The target is a TNase-like domain-containing protein from Hyphomonadaceae.

Target sequence: MRQSYRLGIFAVFLAAASCSAPPPENLCDENPECLAGRADAVRPVDGDTYQLQGRRFRLIGYDSPETSPHAECLAEADLGEETVSAVQQIFRDADQVQILFRGVDEYGRGRAHVYLDGVHVGHLLEQRGLAQRWNEDRSEAKPSWCE

Starting minibinder: QEEDEDLSEEEREERRRQRREARLWAAAFGIAERISEIFEKAIERAGGDEELQEKIREAYKGAHQRLKKAYNEALKLI

Folding the sequences together gives this model.
Amino acid sequence: MRQSYRLGIFAVFLAAASCSAPPPENLCDENPECLAGRADAVRPVDGDTYQLQGRRFRLIGYDSPETSPHAECLAEADLGEETVSAVQQIFRDADQVQILFRGVDEYGRGRAHVYLDGVHVGHLLEQRGLAQRWNEDRSEAKPSWCE
Amino acid sequence: QEEDEDLSEEEREERRRQRREARLWAAAFGIAERISEIFEKAIERAGGDEELQEKIREAYKGAHQRLKKAYNEALKLI
Repeated sequence: MRQSYRLGIFAVFLAAASCSAPPPENLCDENPECLAGRADAVRPVDGDTYQLQGRRFRLIGYDSPETSPHAECLAEADLGEETVSAVQQIFRDADQVQILFRGVDEYGRGRAHVYLDGVHVGHLLEQRGLAQRWNEDRSEAKPSWCE
Repeated sequence: QEEDEDLSEEEREERRRQRREARLWAAAFGIAERISEIFEKAIERAGGDEELQEKIREAYKGAHQRLKKAYNEALKLI
């Protein structure tokens, strides 16, 4: 990451809303870079990588443990497998998804906040111990899943 | 009971509609990715010029607004 590519006020506005209250049901009415659709059109690959018609994009705002071979330790790999199962269940149980787009990574994949029926996917996983808050746009250190 | 495995014509039409919607949504998401790439490069080229960066951010918002409008209109047609 050679620079912060946050588009200014959007990231600050949404982050504040995420900390104090769930986003409003009309999030996409208030944010031009937000698209909504059926949750069953999105297929989670793991805790922070999802697909829409084969197009991969990344959940931001939280970090999730990796599965093998990308996990850095056995504990992370075990949590990663649990996370894959949990996020699949969370998407199966949801009706609507809102995707708030916040740019792309260095490979051109979309980076987005993702809300299922008004609740951030990262928050749903965090409640299960399967995600940690991580604001990489503020250059925070990535959380550890080892040790 | 296996009777729940049969699909009515109404159910088949709804599944076809859902597939069309998902494809349209994926196309809109891909355009949003291209918009982000273009404007991120523009911000980088603007350097520290705050006035120019502000104009670029406004154009970025406008591009997304036009994309969303087109997407919503297309949804009404399918």

Every structure and outcome here reflects how a prediction model sees the interface, and none comes from the lab.

We begin with K68->M, in the binder's second helix, which ranks far below the starting design. The lysine hydrogen bonds to the backbone of target C28, N31 and C34 and lies against P32 and L35. With methionine, the binder cannot be placed reliably. Methionine has similar reach but no amino group, so those hydrogen bonds probably matter.

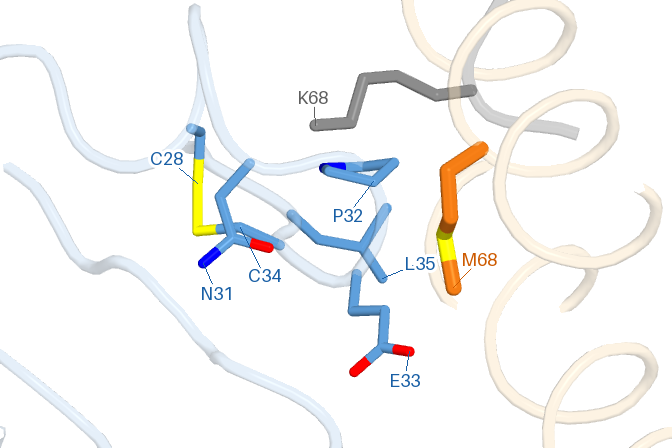
K68->M beside target C28, N31, C34 and L35, with the old side chain gray, the new one orange and target residues blue. Each close-up shows one of several predicted models, with close polar atoms joined by dashes; the text goes by what most predictions agree on, which may be fewer bonds.

Step two, A26->V in the first helix, also ranks lower. The alanine fits against target L52 and Q53, while the valine variant has no dependable docking position. A branched side chain may be too wide here.

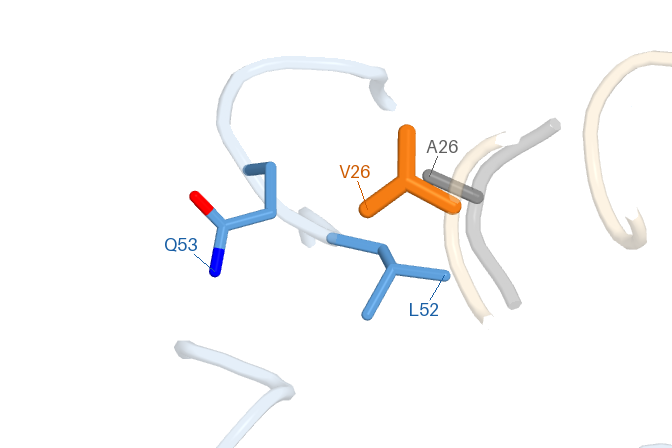
A26->V beside target L52 and Q53.

Further along that helix, S36->D is predicted to improve binding greatly. Serine rests against target F101 and G103. Aspartate gives up F101 but hydrogen bonds to the G103 backbone, and binder E40 now touches G103 too. Glycine leaves its backbone accessible, which plausibly suits a short hydrogen bond acceptor. This becomes the running best.

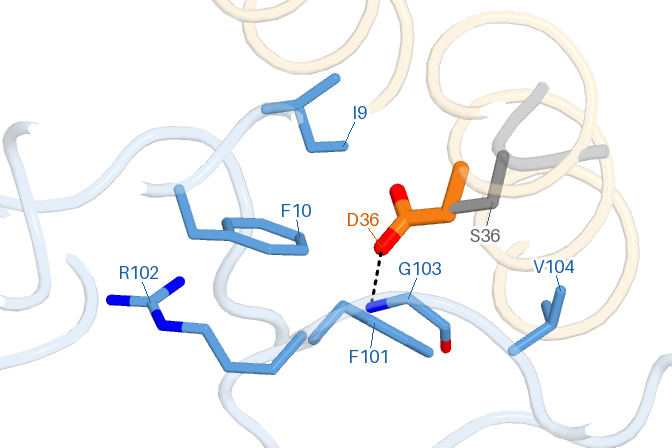
S36->D near target F101, R102, G103 and V104.

Step four, A22->L + E44->D + Y60->N, scores far below the running best. In the first helix, leucine 22 turns a glancing contact with target A41 and Q53 into packing, and position 44 stays without a lasting contact. In the second, Y60 covers target I9, F10 and E33, whereas asparagine only grazes E33. Losing that aromatic surface is a plausible cause, though the swaps cannot be separated.

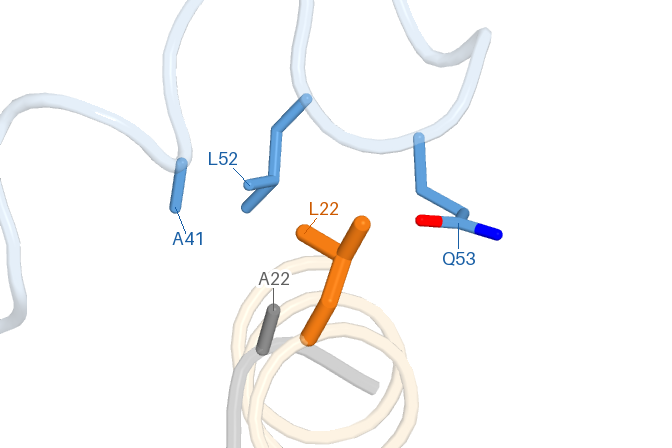
A22->L among target A41, L52 and Q53.

Next, L77->A, near the end of the second helix, underperforms in silico. Neither side chain keeps contact with the target. Elsewhere, binder R34 loses a hydrogen bond while E40 and H64 gain contacts, which offers no clear explanation.

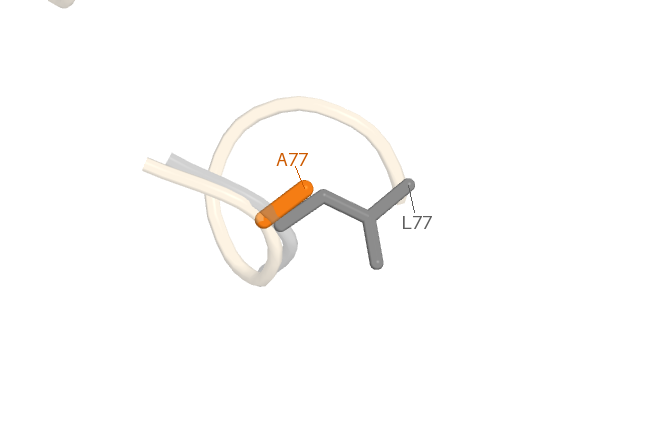
L77->A, with no target residue near enough to draw.

Step six, A22->W + F29->L + A32->F, all in the first helix, ranks far lower. Beforehand, A22 skims target A41 and Q53, F29 nestles among L52, F57, I99 and F101, and A32 meets F101. Afterward, the model finds no convincing arrangement. New rings could crowd the interface, or leucine could underfill the hydrophobic patch.

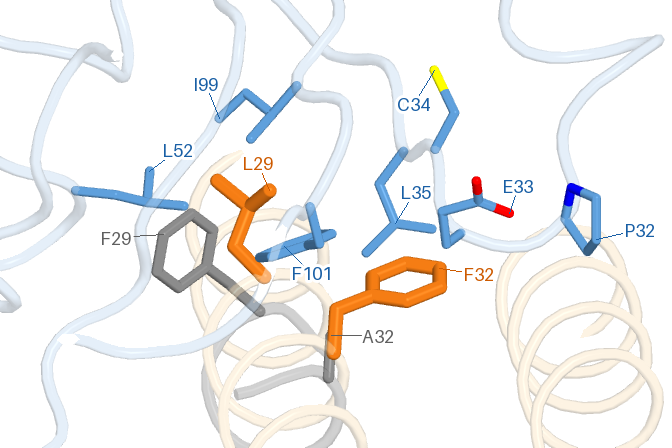
F29->L and A32->F superimposed near target L35, L52, I99 and F101.

In the same helix, A22->K + A26->S + E33->N scores above the running best. Lysine 22 reaches target R38 and A41. Serine 26 no longer packs against target L52 but hydrogen bonds to Q53. Asparagine 33 loses the glutamate's hydrogen bond to the backbone of target G110. Meanwhile, binder E21 forms a salt bridge with target R38, and binder W25 hydrogen bonds to its backbone. The new polar contacts may outweigh the losses, but no single swap can take the credit. All three carry forward.

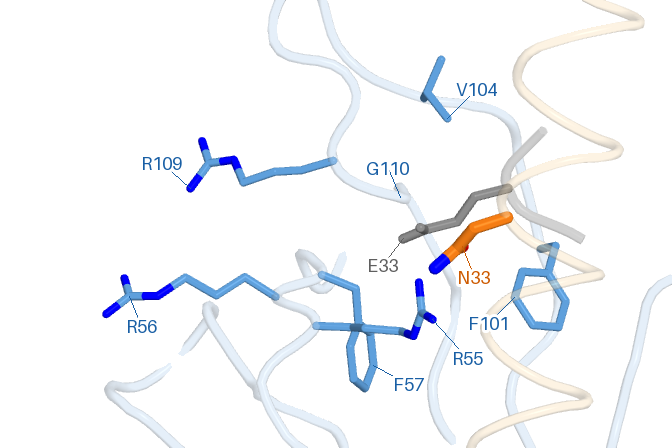
E33->N near target R55, F101, V104 and G110.

Step eight, A32->K, is predicted to impair binding severely. This first-helix alanine sits against target F101, and with lysine the binder's placement becomes uncertain. A long, charged side chain probably fits poorly against that ring.

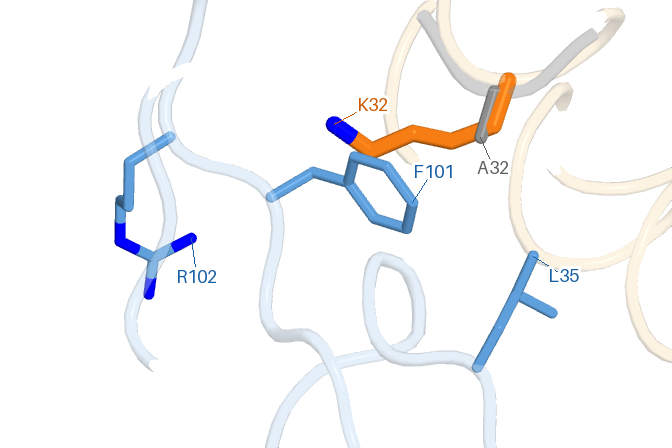
A32->K superimposed near target L35, F101 and R102.

With W25->S, also in the first helix, the design ranks about level with the running best. Tryptophan spreads over target L35 through R38, plus L52, V97 and I99. Serine retains only the hydrogen bond to the R38 backbone, but binder F29 picks up target L35, A36 and G37, perhaps compensating. The large ring seems dispensable, although this swap is not kept.

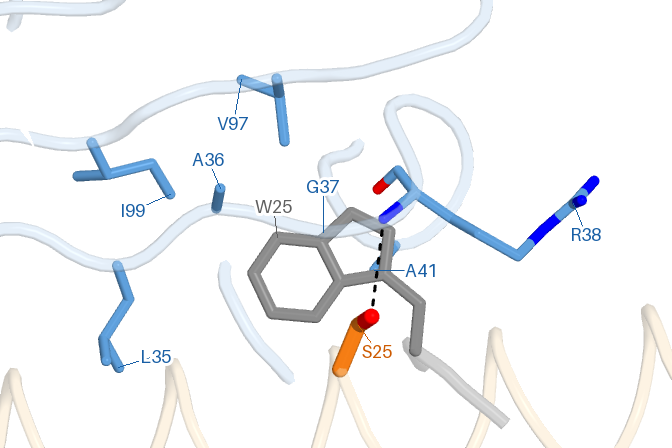
W25->S beside target L35, G37, R38, V97 and I99.

Step ten, F29->Y + D36->Y + L67->M, underperforms badly in silico. Until now, F29 fills the patch around target F57 and I99, D36 bonds to target G103, and second-helix L67 just brushes target L35. The variant yields no trustworthy complex. Burying a hydroxyl at 29 or losing the carboxylate at 36 could each be costly.

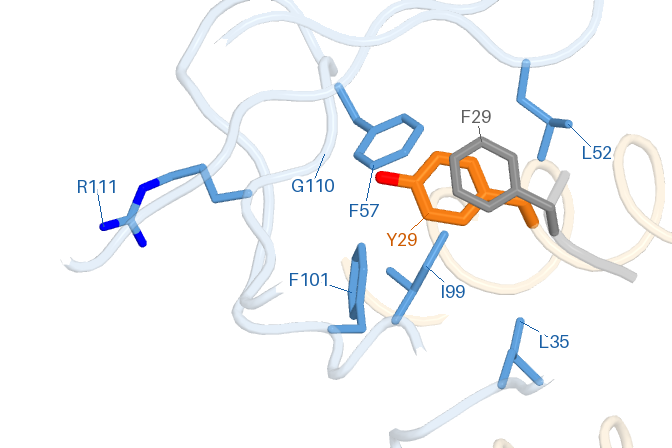
F29->Y among target L52, F57, I99 and F101.

Y71->V, in the second helix, scores far lower. The tyrosine hydrogen bonds to the backbone of target A36, and with valine the docking is unresolved. Valine has neither the length nor the hydroxyl to make that link.

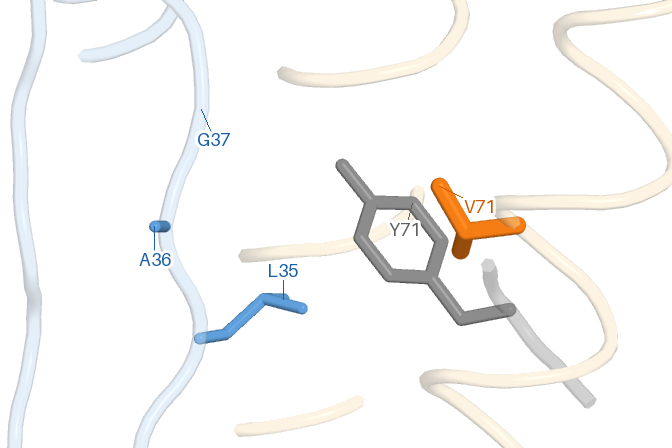
Y71->V beside target L35, A36 and G37.

Step twelve, D36->W, ranks far below the running best. The aspartate's hydrogen bond to target G103 gives way to a complex the model cannot settle on. Since serine is tolerated and aspartate preferred, this first-helix site appears to favor a small polar group.

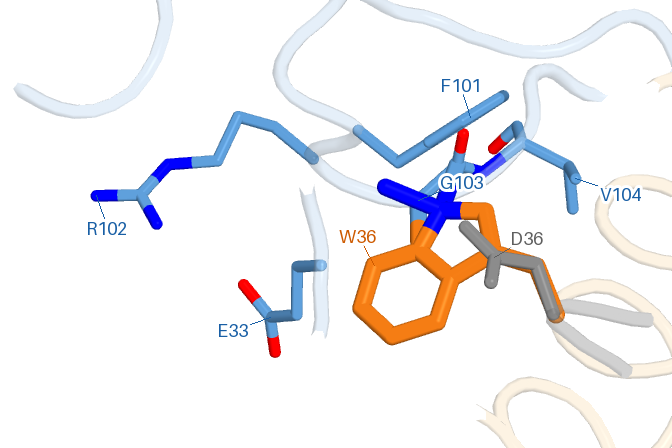
D36->W near target F101, R102, G103 and V104.

K68->W is predicted to impair binding sharply. In the running best, this second-helix lysine bonds to the backbone of target N31 and touches P32 and L35. Tryptophan, like methionine, leaves no reliable placement, suggesting that hydrophobic bulk cannot replace a flexible, charged hydrogen bond donor.

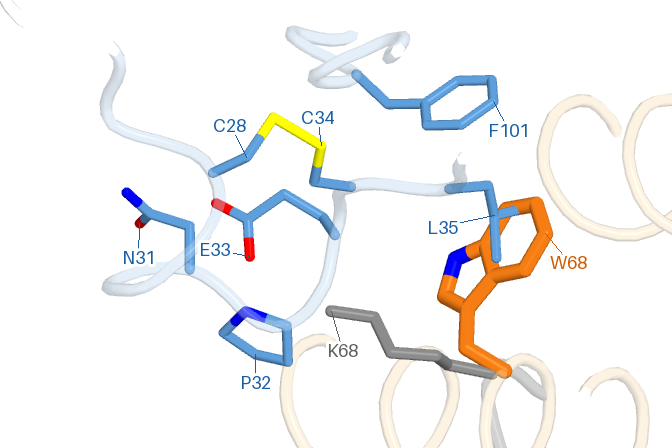
K68->W superimposed near target C28, N31, P32 and L35.

Step fourteen, D36->Y + E37->S + Q65->I, scores far below the running best. Tyrosine 36 lies across target F101, G103 and V104 but loses the backbone hydrogen bond. Position 37 still only grazes target V104, and second-helix isoleucine 65 leans on target P32. The binder shifts, and its K22 and W25 let go of target R38. The swaps are confounded, but the result agrees with tryptophan's at 36.

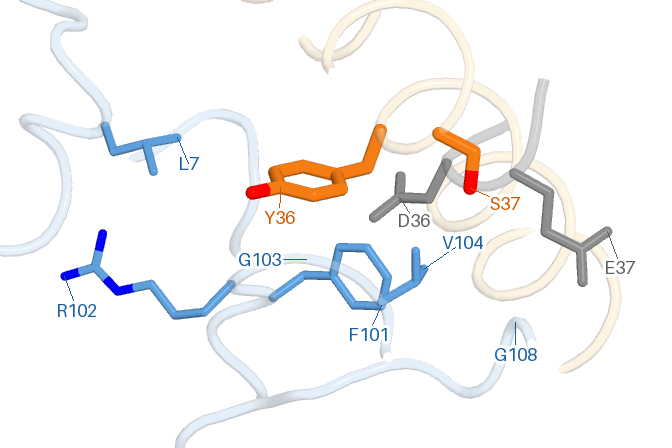
D36->Y and E37->S near target F101, G103 and V104.

Back in the second helix, Y71->N ranks far lower. The tyrosine's link to target A36 is replaced by an uncertain docking. Asparagine can hydrogen bond yet fares poorly like valine, so tyrosine's reach or its ring probably matters as well.

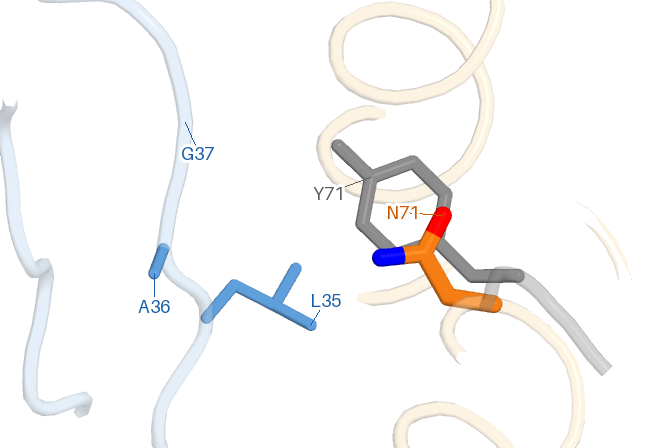
Y71->N beside target L35, A36 and G37.

Step sixteen, W25->L, outperforms the running best in silico. Of the tryptophan's broad first-helix footprint, leucine keeps only target L35 and L52, and the hydrogen bond to target R38 disappears. Binder R17 also no longer sits near R38, possibly easing repulsion, but that happens with serine too. Leucine may do better by fitting the hydrophobic surface that serine leaves, without tryptophan's bulk. The swap is kept.

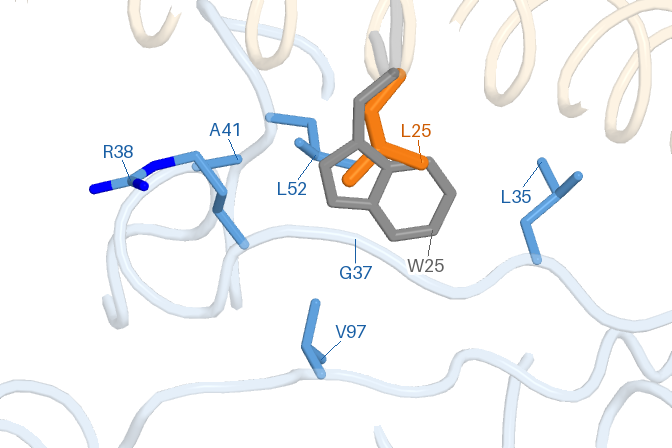
W25->L superimposed near target L35, R38, L52 and V97.

That makes it the overall best, carrying A22->K + W25->L + A26->S + E33->N + S36->D. It ranks far above the start, and its interface is confidently predicted.

Final minibinder: QEEDEDLSEEEREERRRQRREKRLLSAAFGIANRIDEIFEKAIERAGGDEELQEKIREAYKGAHQRLKKAYNEALKLI

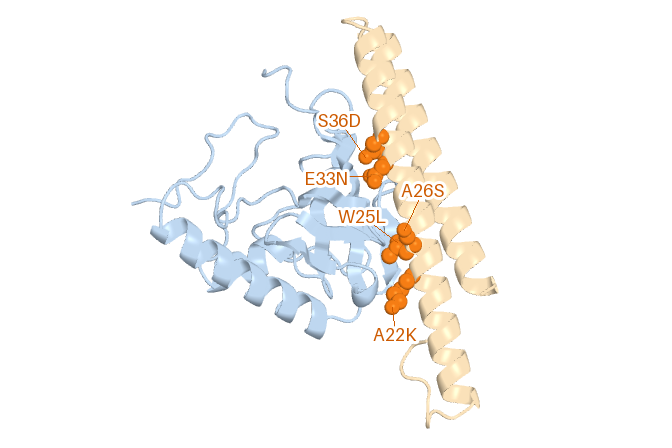
The final complex, with the target pale blue, the binder pale orange and side chains that differ from the start as orange spheres.

So what does this target want? The predictions favor a hydrophobic center with hydrogen bonds to the target's backbone around it. In the center, binder F29 sits among target L52, F57, I99 and F101, though it is never swapped alone. Leucine at 25 meets target L35 and L52, and a small alanine at 32 lies against target F101.

Around that center, the predictions favor aspartate at 36 for target G103, lysine at 68 for target C28 and N31, and tyrosine at 71 for target A36. Binder Y60, over target I9 and F10, and S26, bonded to target Q53, look useful, though that evidence comes from combined swaps.

They disfavor aromatics at 36, methionine or tryptophan at 68, short replacements at 71, valine at 26 and lysine at 32. Trimming L77 is also predicted to hurt, although it makes no lasting contact with the target.